# Fitting an antibody to a GemA/Gp16 family protein

How can one binder satisfy exposed amides, scattered charges and a hydrophobic patch at once? This largely helical site, on a GemA/Gp16 family phage protein from Helicobacter, presents all three, and burying its polar groups means replacing their hydrogen bonds to water.

Target: MTPKQQALKAHLIKVIHTLRGQCGLGDEEVYRGVLQNAYGVRSSKDMELGDLIDFAKKLGYVPPKKDKEKAIFKNATQKQLDTIVGLWEQVARDKSPLALRNFCDKIIKKRPLYLSSLGVKEAQKVILALLEMKKRASVD

Starting antibody Fv: VH: QVQLVQSGAEVKKPGSSVKVSCKASGGTSNDYIIHWVRQAPGQGLEWIGRIIPESGSTNYNQKFKGRATITADKSTSTAYMELSSLRSEDTAVYYCARTDVLSILGFEYWGQGTLVTVSS VL: QIQLTQSPSSLSASVGDRVTITCSASSSINYVYWYQQKPGKAPKAWIYYTSRLASGVPSRFSGSGSGTDYTLTISSLQPEDFATYYCQQKSSYPYTFGGGTKVEIK

This is the structural model for those sequences.
């Protein structure tokens, strides 16, 4: 691995650690499980560079580029993502990340790879559905 | 609901190749992982390798010594596993299995299996 | 590569018995996954993350363990539990399975 590749790897590991919390991977057990399930490694330090790039992109990393202009980014706000995670913890019987993604599929007709890929309107729909579940659970 | 439908059973001679297909249907289009696992008659499960169709990234069990080639066609939601230089010990049921990239649920969905028989 | 050794390779037990299947890894792993397979069918995801039940798995099943030693337990064996159970590690490539434990109901 060249010095440039080593530096890029170190950078991507930092990027992944910054982004993982807002993608539902803040819990260490969940994060380690995802690494093992998708990439067969216990730590991002053991990932191949190509897989690090792939994983970072899936968490919302935008590589430096030469393109003319960037599209306007309309992803869900951090407050919306935190709200989804908090409500899910309150209402879900199965708290696995896949169960949350399956719930999203029922509501918005797509199963996101990570919560940070939801748009603002999609996240709002998910929040409203979770609030309705919470209300039903508390009916007297 | 996600379903994985595999190609039909095959009978092959030693030294030839086989290519098994696995078509995913149902569910939404997201990044997922297709694994290939085989099971010889009366034996346990053996992981061959996997592909992430969205990126094309692969990883193989070294046991297959480059004889296995896993590919995917995103436009048809179909993954393929080709095994070359077939031997009688390659006689097995070949399964595809799916999991999502951000999942911790292991191999959640399995195809029905494809029996490959290698005999002279 | 990490080898998984399951014990016993087969067992027979009566309905209502407590059954324990072990999975020992050649080096430390973080989690095991368990699959149930019935004759002529593909494996089904059964227990993930060592101890969490897949959707639809009866509560009489449980999983535990850490490091190199893991177990699957059936608290009160039922006729529909006749199957072969496989453990799997995903801590490093190649992913590997245990040799399986065939459970037969008397």
């Amino acid at each position: 691995m060249t010095p440039k590749q080593q530096a890029l790897k170190a950078h991507l590991i930092k990027v992944i650690h910054t982004l993982r919390g807002q993608c539902g991977l803040g819990d260490e057990e969940v994060y380690r499980g995802v690494l093992q399930n998708a990439y067969g490694v216990r730590s991002s330090k053991d990932m191949e560079l190509g897989d690090l790039i792939d994983f970072a992109k899936k968490l919302g990393y935008v590589p430096p580029k030469k393109d003319k202009e960037k599209a306007i980014f309309k992803n869900a706000t951090q407050k919306q993502l935190d709200t989804i995670v908090g409500l899910w913890e309150q209402v879900a019987r199965d708290k696995s990340p896949l169960a949350l993604r399956n719930f999203c599929d029922k509501i918005i007709k797509k199963r996101p790879l990570y919560l940070s890929s939801l748009g603002v309107k999609e996240a709002q729909k998910v929040i409203l559905a979770l609030l309705e579940m919470k209300k039903r659970a508390s009916v007297d | 609901q996600v379903q994985l439908v595999q190609s039909g059973a095959e009978v092959k001679k030693p030294g030839s190749s086989v290519k098994v297909s696995c078509k995913a249907s149902g569910g939404t289009s997201n990044d997922y992982i297709i694994h290939w696992v085989r099971q010889a008659p009366g034996q346990g499960l053996e992981w061959i390798g996997r592909i992430i169709p969205e990126s094309g990234s692969t990883n193989y069990n070294q046991k297959f010594k480059g004889r296995a080639t896993i590919t995917a066609d995103k436009s048809t939601s179909t993954a393929y596993m080709e095994l070359s230089s077939l031997r009688s010990e390659d006689t097995a049921v070949y399964y595809c299995a799916r999991t999502d990239v951000l999942s911790i649920l292991g191999f959640e969905y399995w195809g029905q299996g494809t029996l490959v028989t290698v005999s002279s | 590569q990490i080898q998984l050794t399951q014990s016993p390779s087969s067992l027979s037990a009566s309905v209502g018995d407590r059954v324990t299947i072990t999975c020992s890894a050649s080096s430390s792993i973080n989690y095991v996954y368990w699959y149930q397979q019935k004759p002529g069918k593909a494996p089904k995801a059964w227990i993930y993350y060592t101890s969490r039940l897949a959707s639809g798995v009866p509560s009489r099943f449980s999983g535990s363990g850490s490091g190199t030693d893991y177990t699957l337990t059936i608290s009160s064996l039922q006729p529909e539990d006749f199957a072969t159970y496989y453990c799997q590690q995903k801590s490093s490539y190649p992913y590997t399975f245990g040799g399986g434990t065939k459970v037969e109901i008397k």

HC and LC mark the binder's heavy and light chains, each numbered sequentially; residues without a chain label are the target's. All structures and binding outcomes here are computed, and none is measured.

## Around N37 and the D51–K58 helix

Problem 1: How would HC I33W + HC S57H + LC K90L fare against the starting design?

Solution: Likely worse. Originally, HC I33 rests on A38, HC S57 hydrogen-bonds to D51, and LC K90 to N37. Leucine cannot make that last bond, but the variant has no reliable pose and the cause remains open.

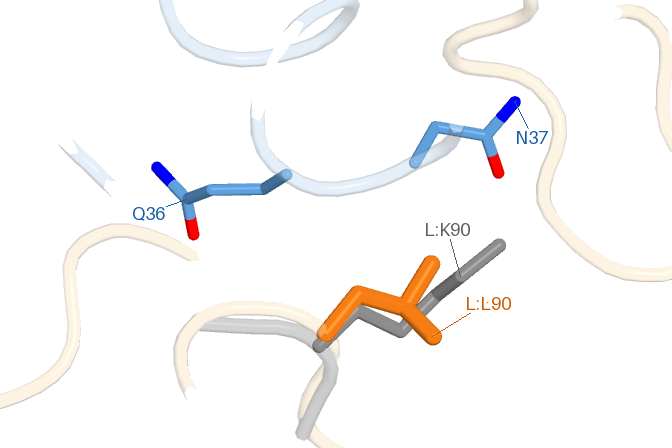
LC K90L overlaid on the earlier pose near Q36 and N37, with the old side chain gray, the new orange and target residues blue. The close-ups each come from a single predicted structure, whose polar contacts are dashed; only those that persist from model to model count as bonds in the text.

Problem 2: Does binding get better or worse with HC D31W + LC Y48K + LC Y95Q?

Solution: Worse, the prediction says. Tryptophan cannot keep HC D31's salt bridge to K58, and glutamine may miss the Q36 and N37 backbone that LC Y95 reaches. LC Y48 has no steady contact to lose. The new pose is uncertain.

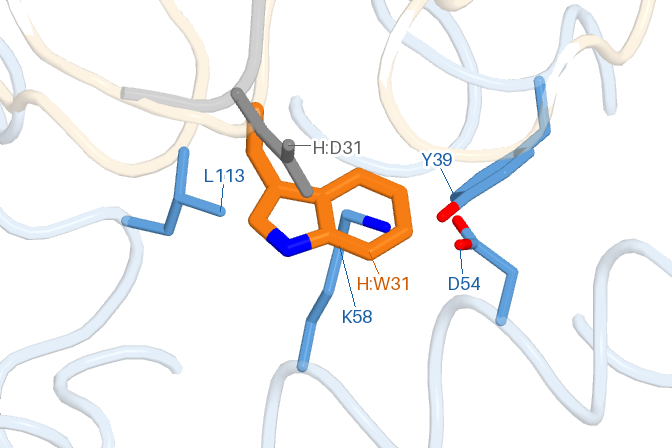
HC D31W overlaid on the earlier pose near D54 and K58.

Problem 3: What does HC S103T do to complex formation?

Solution: It is predicted to favour it, and is carried forward. The backbone hydrogen bond to N37 survives while the pose shifts: HC V101 gains A38, and contacts with L98, D105 and R111 go. Threonine's branched side chain may steady the loop.

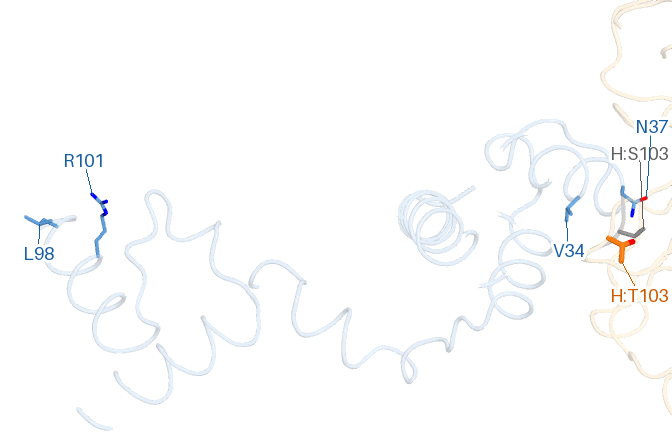
HC S103T with V34, N37, L98 and R101.

Problem 4: Is HC S55G + HC L102Y + LC Y31N positive, negative or null for affinity?

Solution: Predicted negative. Beforehand, HC S55 grazes D54, HC L102 lies against F55, and LC Y31 covers G33 and Q36. Disturbed packing is plausible, though no dependable pose shows it.

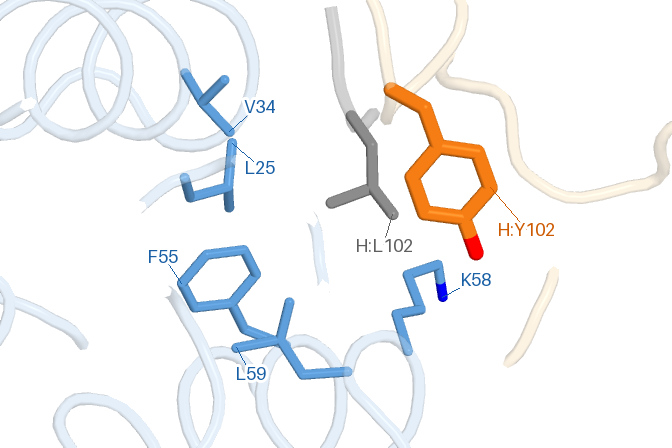
HC L102Y overlaid on the earlier pose near L25, F55 and L59.

## Along E29, Q36 and the G40 loop

Problem 5: True or false: HC R50G + LC Y31A + LC K90G binds less well than the best design so far?

Solution: True, by a large predicted margin. The mutations strip away side chains that bond to D51, the E29 backbone and N37, respectively. Their combined loss may explain why no clear pose emerges.

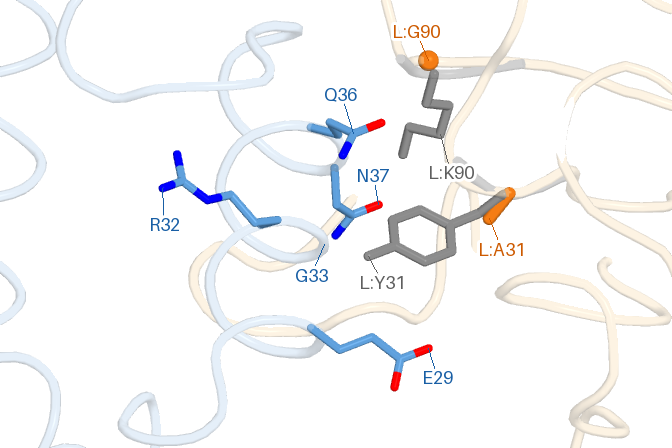
LC K90G and LC Y31A overlaid on the earlier pose near E29, Q36 and N37.

Problem 6: How would LC Y31G + LC S91Y + LC Y93D fare?

Solution: Likely on par, so the best design so far stays. LC G31 loses the tyrosine's contacts, but in a shifted pose LC Y91 leans on R42 and LC D93 hydrogen-bonds to Q36. These may compensate, even with the HC R50–D51 salt bridge gone.

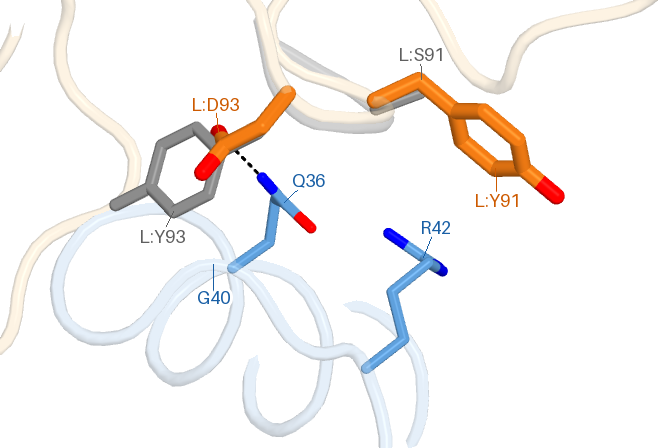
LC Y93D and LC S91Y near Q36, G40 and R42, with the old binder superimposed.

Problem 7: Does HC S57E + LC I29V + LC Y31F help or hurt binding?

Solution: It is predicted to hurt greatly. Glutamate replaces a hydrogen-bond partner of D51 with a like charge, while phenylalanine lacks the hydroxyl for the E29 backbone. LC I29 only brushes R42. Repulsion is a reasonable guess, but the pose is unresolved.

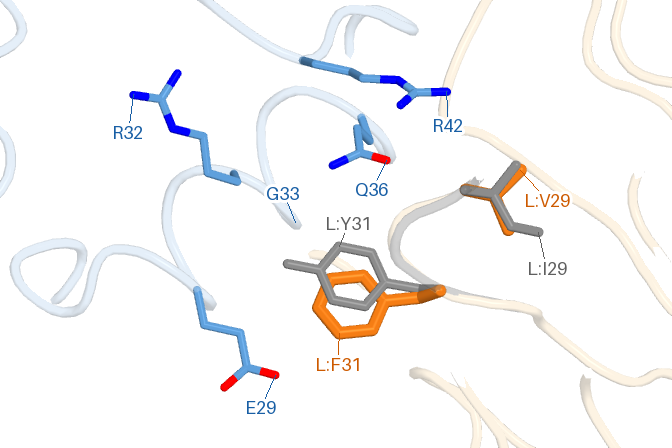
LC Y31F and LC I29V overlaid on the earlier pose near E29, Q36 and R42.

Problem 8: How does LC Y49N affect complex formation?

Solution: Formation is predicted to be disfavoured. Tyrosine hydrogen-bonds to the E29 backbone and sits against G33. Asparagine hardly reaches either, suggesting that length matters.

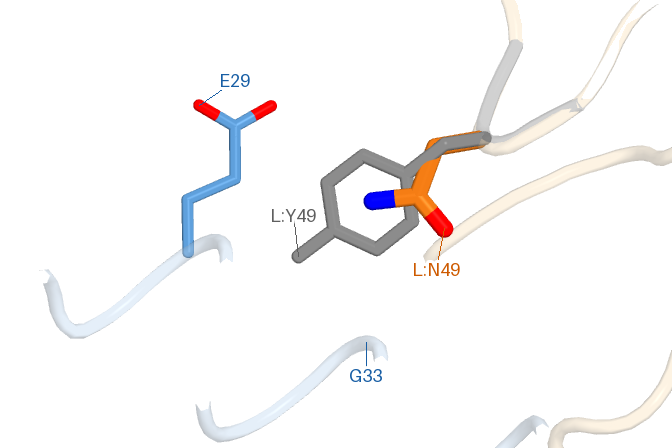
LC Y49N near E29 and G33, with the old binder superimposed.

## A38 and the F55 patch

Problem 9: Is HC I33L + LC S51N + LC S92G positive, negative or null for affinity?

Solution: Predicted positive, and all three are kept. Their own contacts explain little: HC L33 still meets A38, LC N51 has no steady partner, and LC G92 still skims G40. Elsewhere, HC D31 gains a salt bridge to R111 but approaches the like-charged D105.

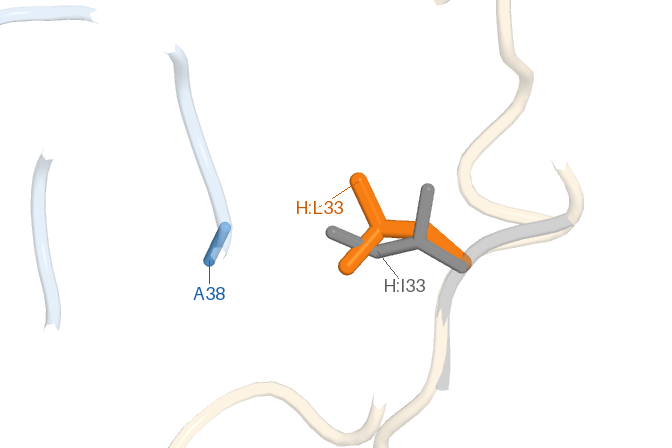
HC I33L beside A38, with the old binder superimposed.

Problem 10: True or false: HC T99N + HC D100L + HC L102F weakens binding?

Solution: True, as modelled. HC F102 trades L98 for L25, K58 and L59 while keeping F55, and HC L100 gains a backbone bond to N37, but HC N99 loosens threonine's packing there. Wider contact need not mean a better fit.

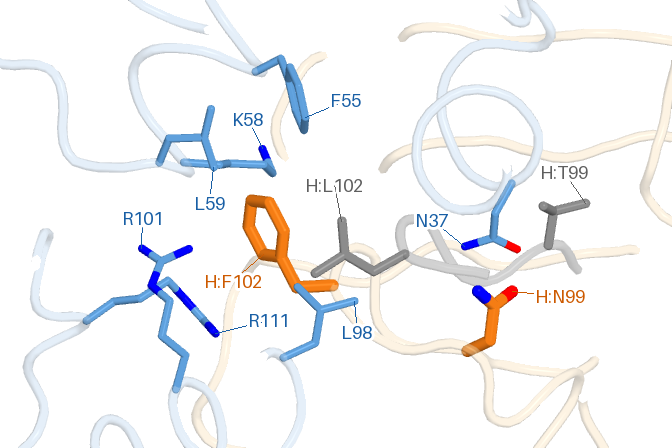
HC L102F and HC T99N with N37, F55, K58 and L59.

Problem 11: How would HC D100L + HC L102F + LC Y95F compare with the best design so far?

Solution: Likely far worse. The HC mutations repeat the previous round's contacts, while LC F95 loses tyrosine's hydrogen bonds to the Q36, N37 and G40 backbone, and the pose shifts. The missing hydroxyl is a suspect, though this round does not isolate it.

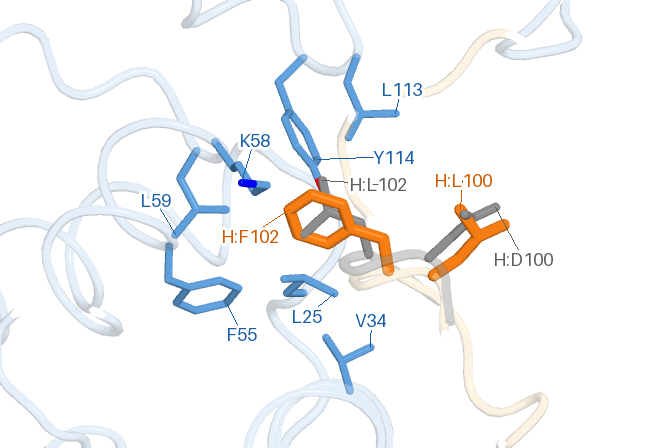
HC L102F and HC D100L with L25, F55, K58 and L59.

## The backbone from E29 to G40

Problem 12: Is binding better or worse with LC Y49R?

Solution: Much worse, by prediction, and the variant cannot be placed reliably. Arginine has length and a charge opposite to E29's, so tyrosine's bond to that residue's backbone probably depends on a rigid ring positioning the hydroxyl.

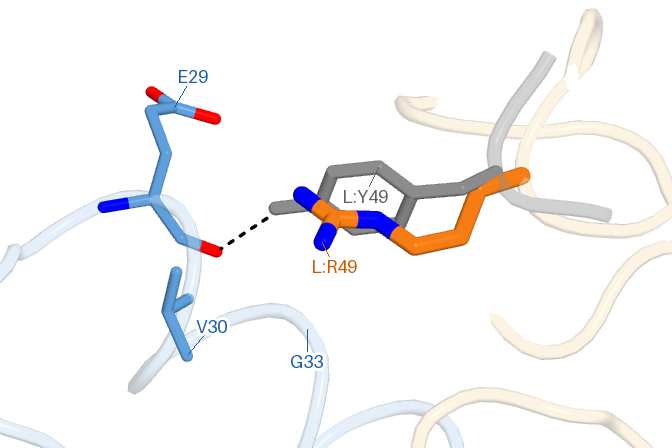
LC Y49R with E29, V30 and G33.

Problem 13: What does LC Y95F alone do to complex formation?

Solution: It is predicted to disfavour it strongly. The ring stays on G40, but the bonds to the Q36, N37 and G40 backbone vanish. Only the hydroxyl is removed, so it appears important in these surroundings.

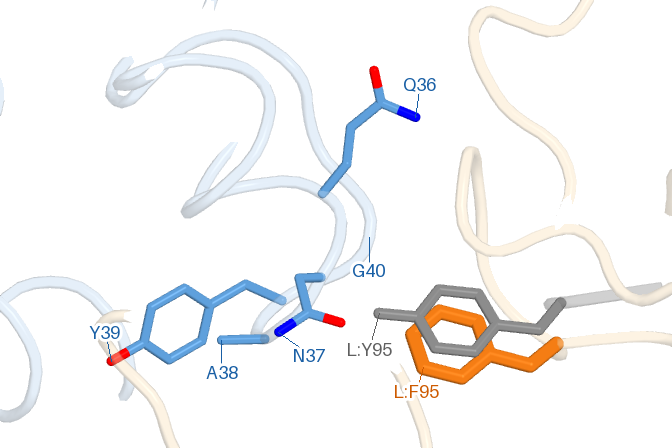
LC Y95F beside the stretch from Q36 to G40.

Problem 14: Is LC K90R positive, negative or null for affinity?

Solution: Strongly negative, as computed. Arginine keeps lysine's bonds and packing with N37, so local contacts do not explain it. Farther away, HC D31 loses its salt bridges to K58 and R111, perhaps because the bulkier group nudges the binder.

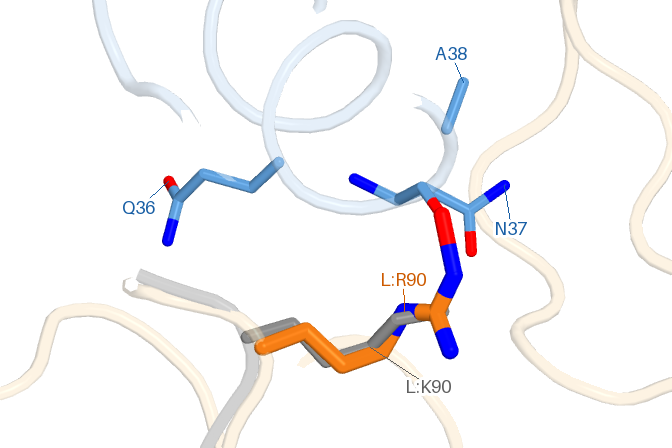
LC K90R with Q36, N37 and A38.

Problem 15: True or false: HC Y32H + HC D100G + HC L105I binds less well?

Solution: True, and the predicted drop is large. HC H32 and HC I105 remain marginal against K58 and N37, respectively, and HC G100 gains a backbone bond to N37. HC D31 again loses its salt bridges, and glycine may loosen the loop, but neither cause is established.

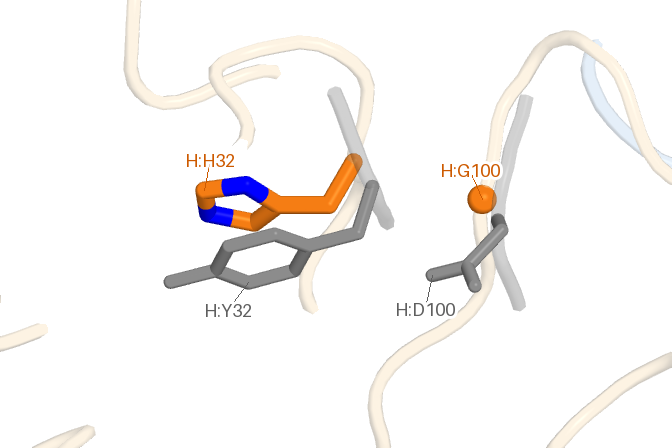
HC D100G and HC Y32H, with no target residue close enough to draw.

Problem 16: How would the binder fare carrying HC T99N + LC K90H + LC Y95F?

Solution: Likely better, and it becomes the best design so far. HC N99 turns packing on N37 into a hydrogen bond, and the HC D100 backbone adds another. LC H90 keeps packing on N37 and bonding to its backbone, though no longer to its side chain. LC F95 gives up its hydrogen bonds and spreads across A38, Y39 and G40. Since LC Y95F alone fares badly, its companions presumably reshape the surroundings to suit a plain ring.

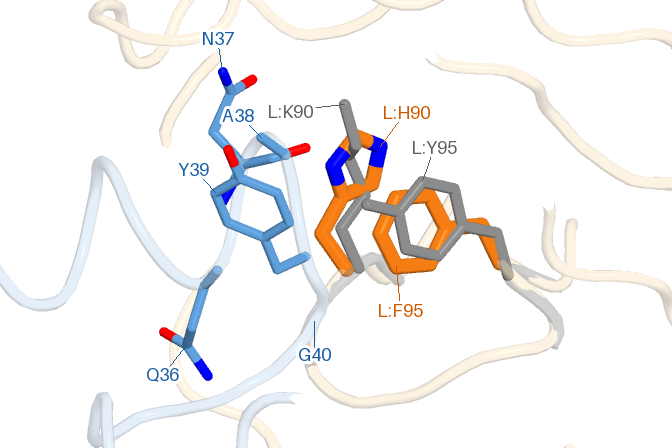
LC Y95F and LC K90H beside Q36 to G40, with the old binder superimposed.

Problem 17: Does binding improve or worsen with HC N99R + LC Y31F + LC G92N?

Solution: It is predicted to worsen greatly, with no trustworthy pose. Arginine may be too large to replace HC N99's bond to N37. LC Y31 previously covers G33 and Q36, and LC G92 skims G40; changing either could also contribute.

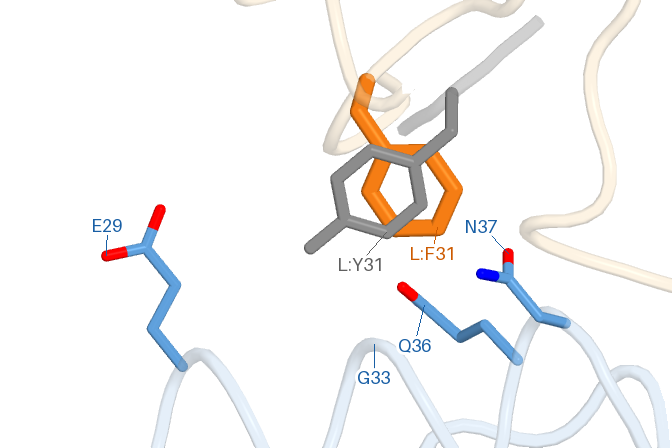
LC Y31F with E29, G33, Q36 and N37.

## The whole interface

The best design overall comes from round 16 and carries HC I33L + HC T99N + HC S103T + LC S51N + LC K90H + LC S92G + LC Y95F. It is predicted to bind far better than the start, with moderate confidence in its modelled interface.

Final design: VH: QVQLVQSGAEVKKPGSSVKVSCKASGGTSNDYLIHWVRQAPGQGLEWIGRIIPESGSTNYNQKFKGRATITADKSTSTAYMELSSLRSEDTAVYYCARNDVLTILGFEYWGQGTLVTVSS VL: QIQLTQSPSSLSASVGDRVTITCSASSSINYVYWYQQKPGKAPKAWIYYTNRLASGVPSRFSGSGSGTDYTLTISSLQPEDFATYYCQQHSGYPFTFGGGTKVEIK

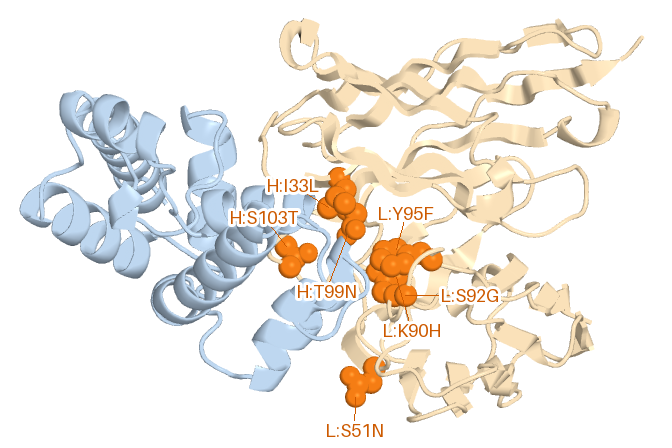
The final complex, with the target pale blue, the binder pale orange and side chains that differ from the start as orange spheres.

The predictions favour surrounding N37 with hydrogen-bond partners: HC N99, LC H90 and the backbones of HC D100, HC T103 and HC G106. Beside them, aliphatic side chains supply packing, with HC L33 on A38, HC V101 and HC L102 on F55, and HC I104 on G33 and V34. At the edges, LC Y49 and LC Y93 reach the target's backbone, HC R50 and HC S57 pair with D51, and LC N30 bonds to Q36 and R42.

They disfavour asparagine or arginine at LC 49 and arginine at LC 90. Aromatics at HC 102, glutamate at HC 57 and phenylalanine at LC 31 also look risky, though they appear only in combinations. At LC 95 they favour keeping tyrosine's hydroxyl unless phenylalanine arrives together with HC N99 and LC H90.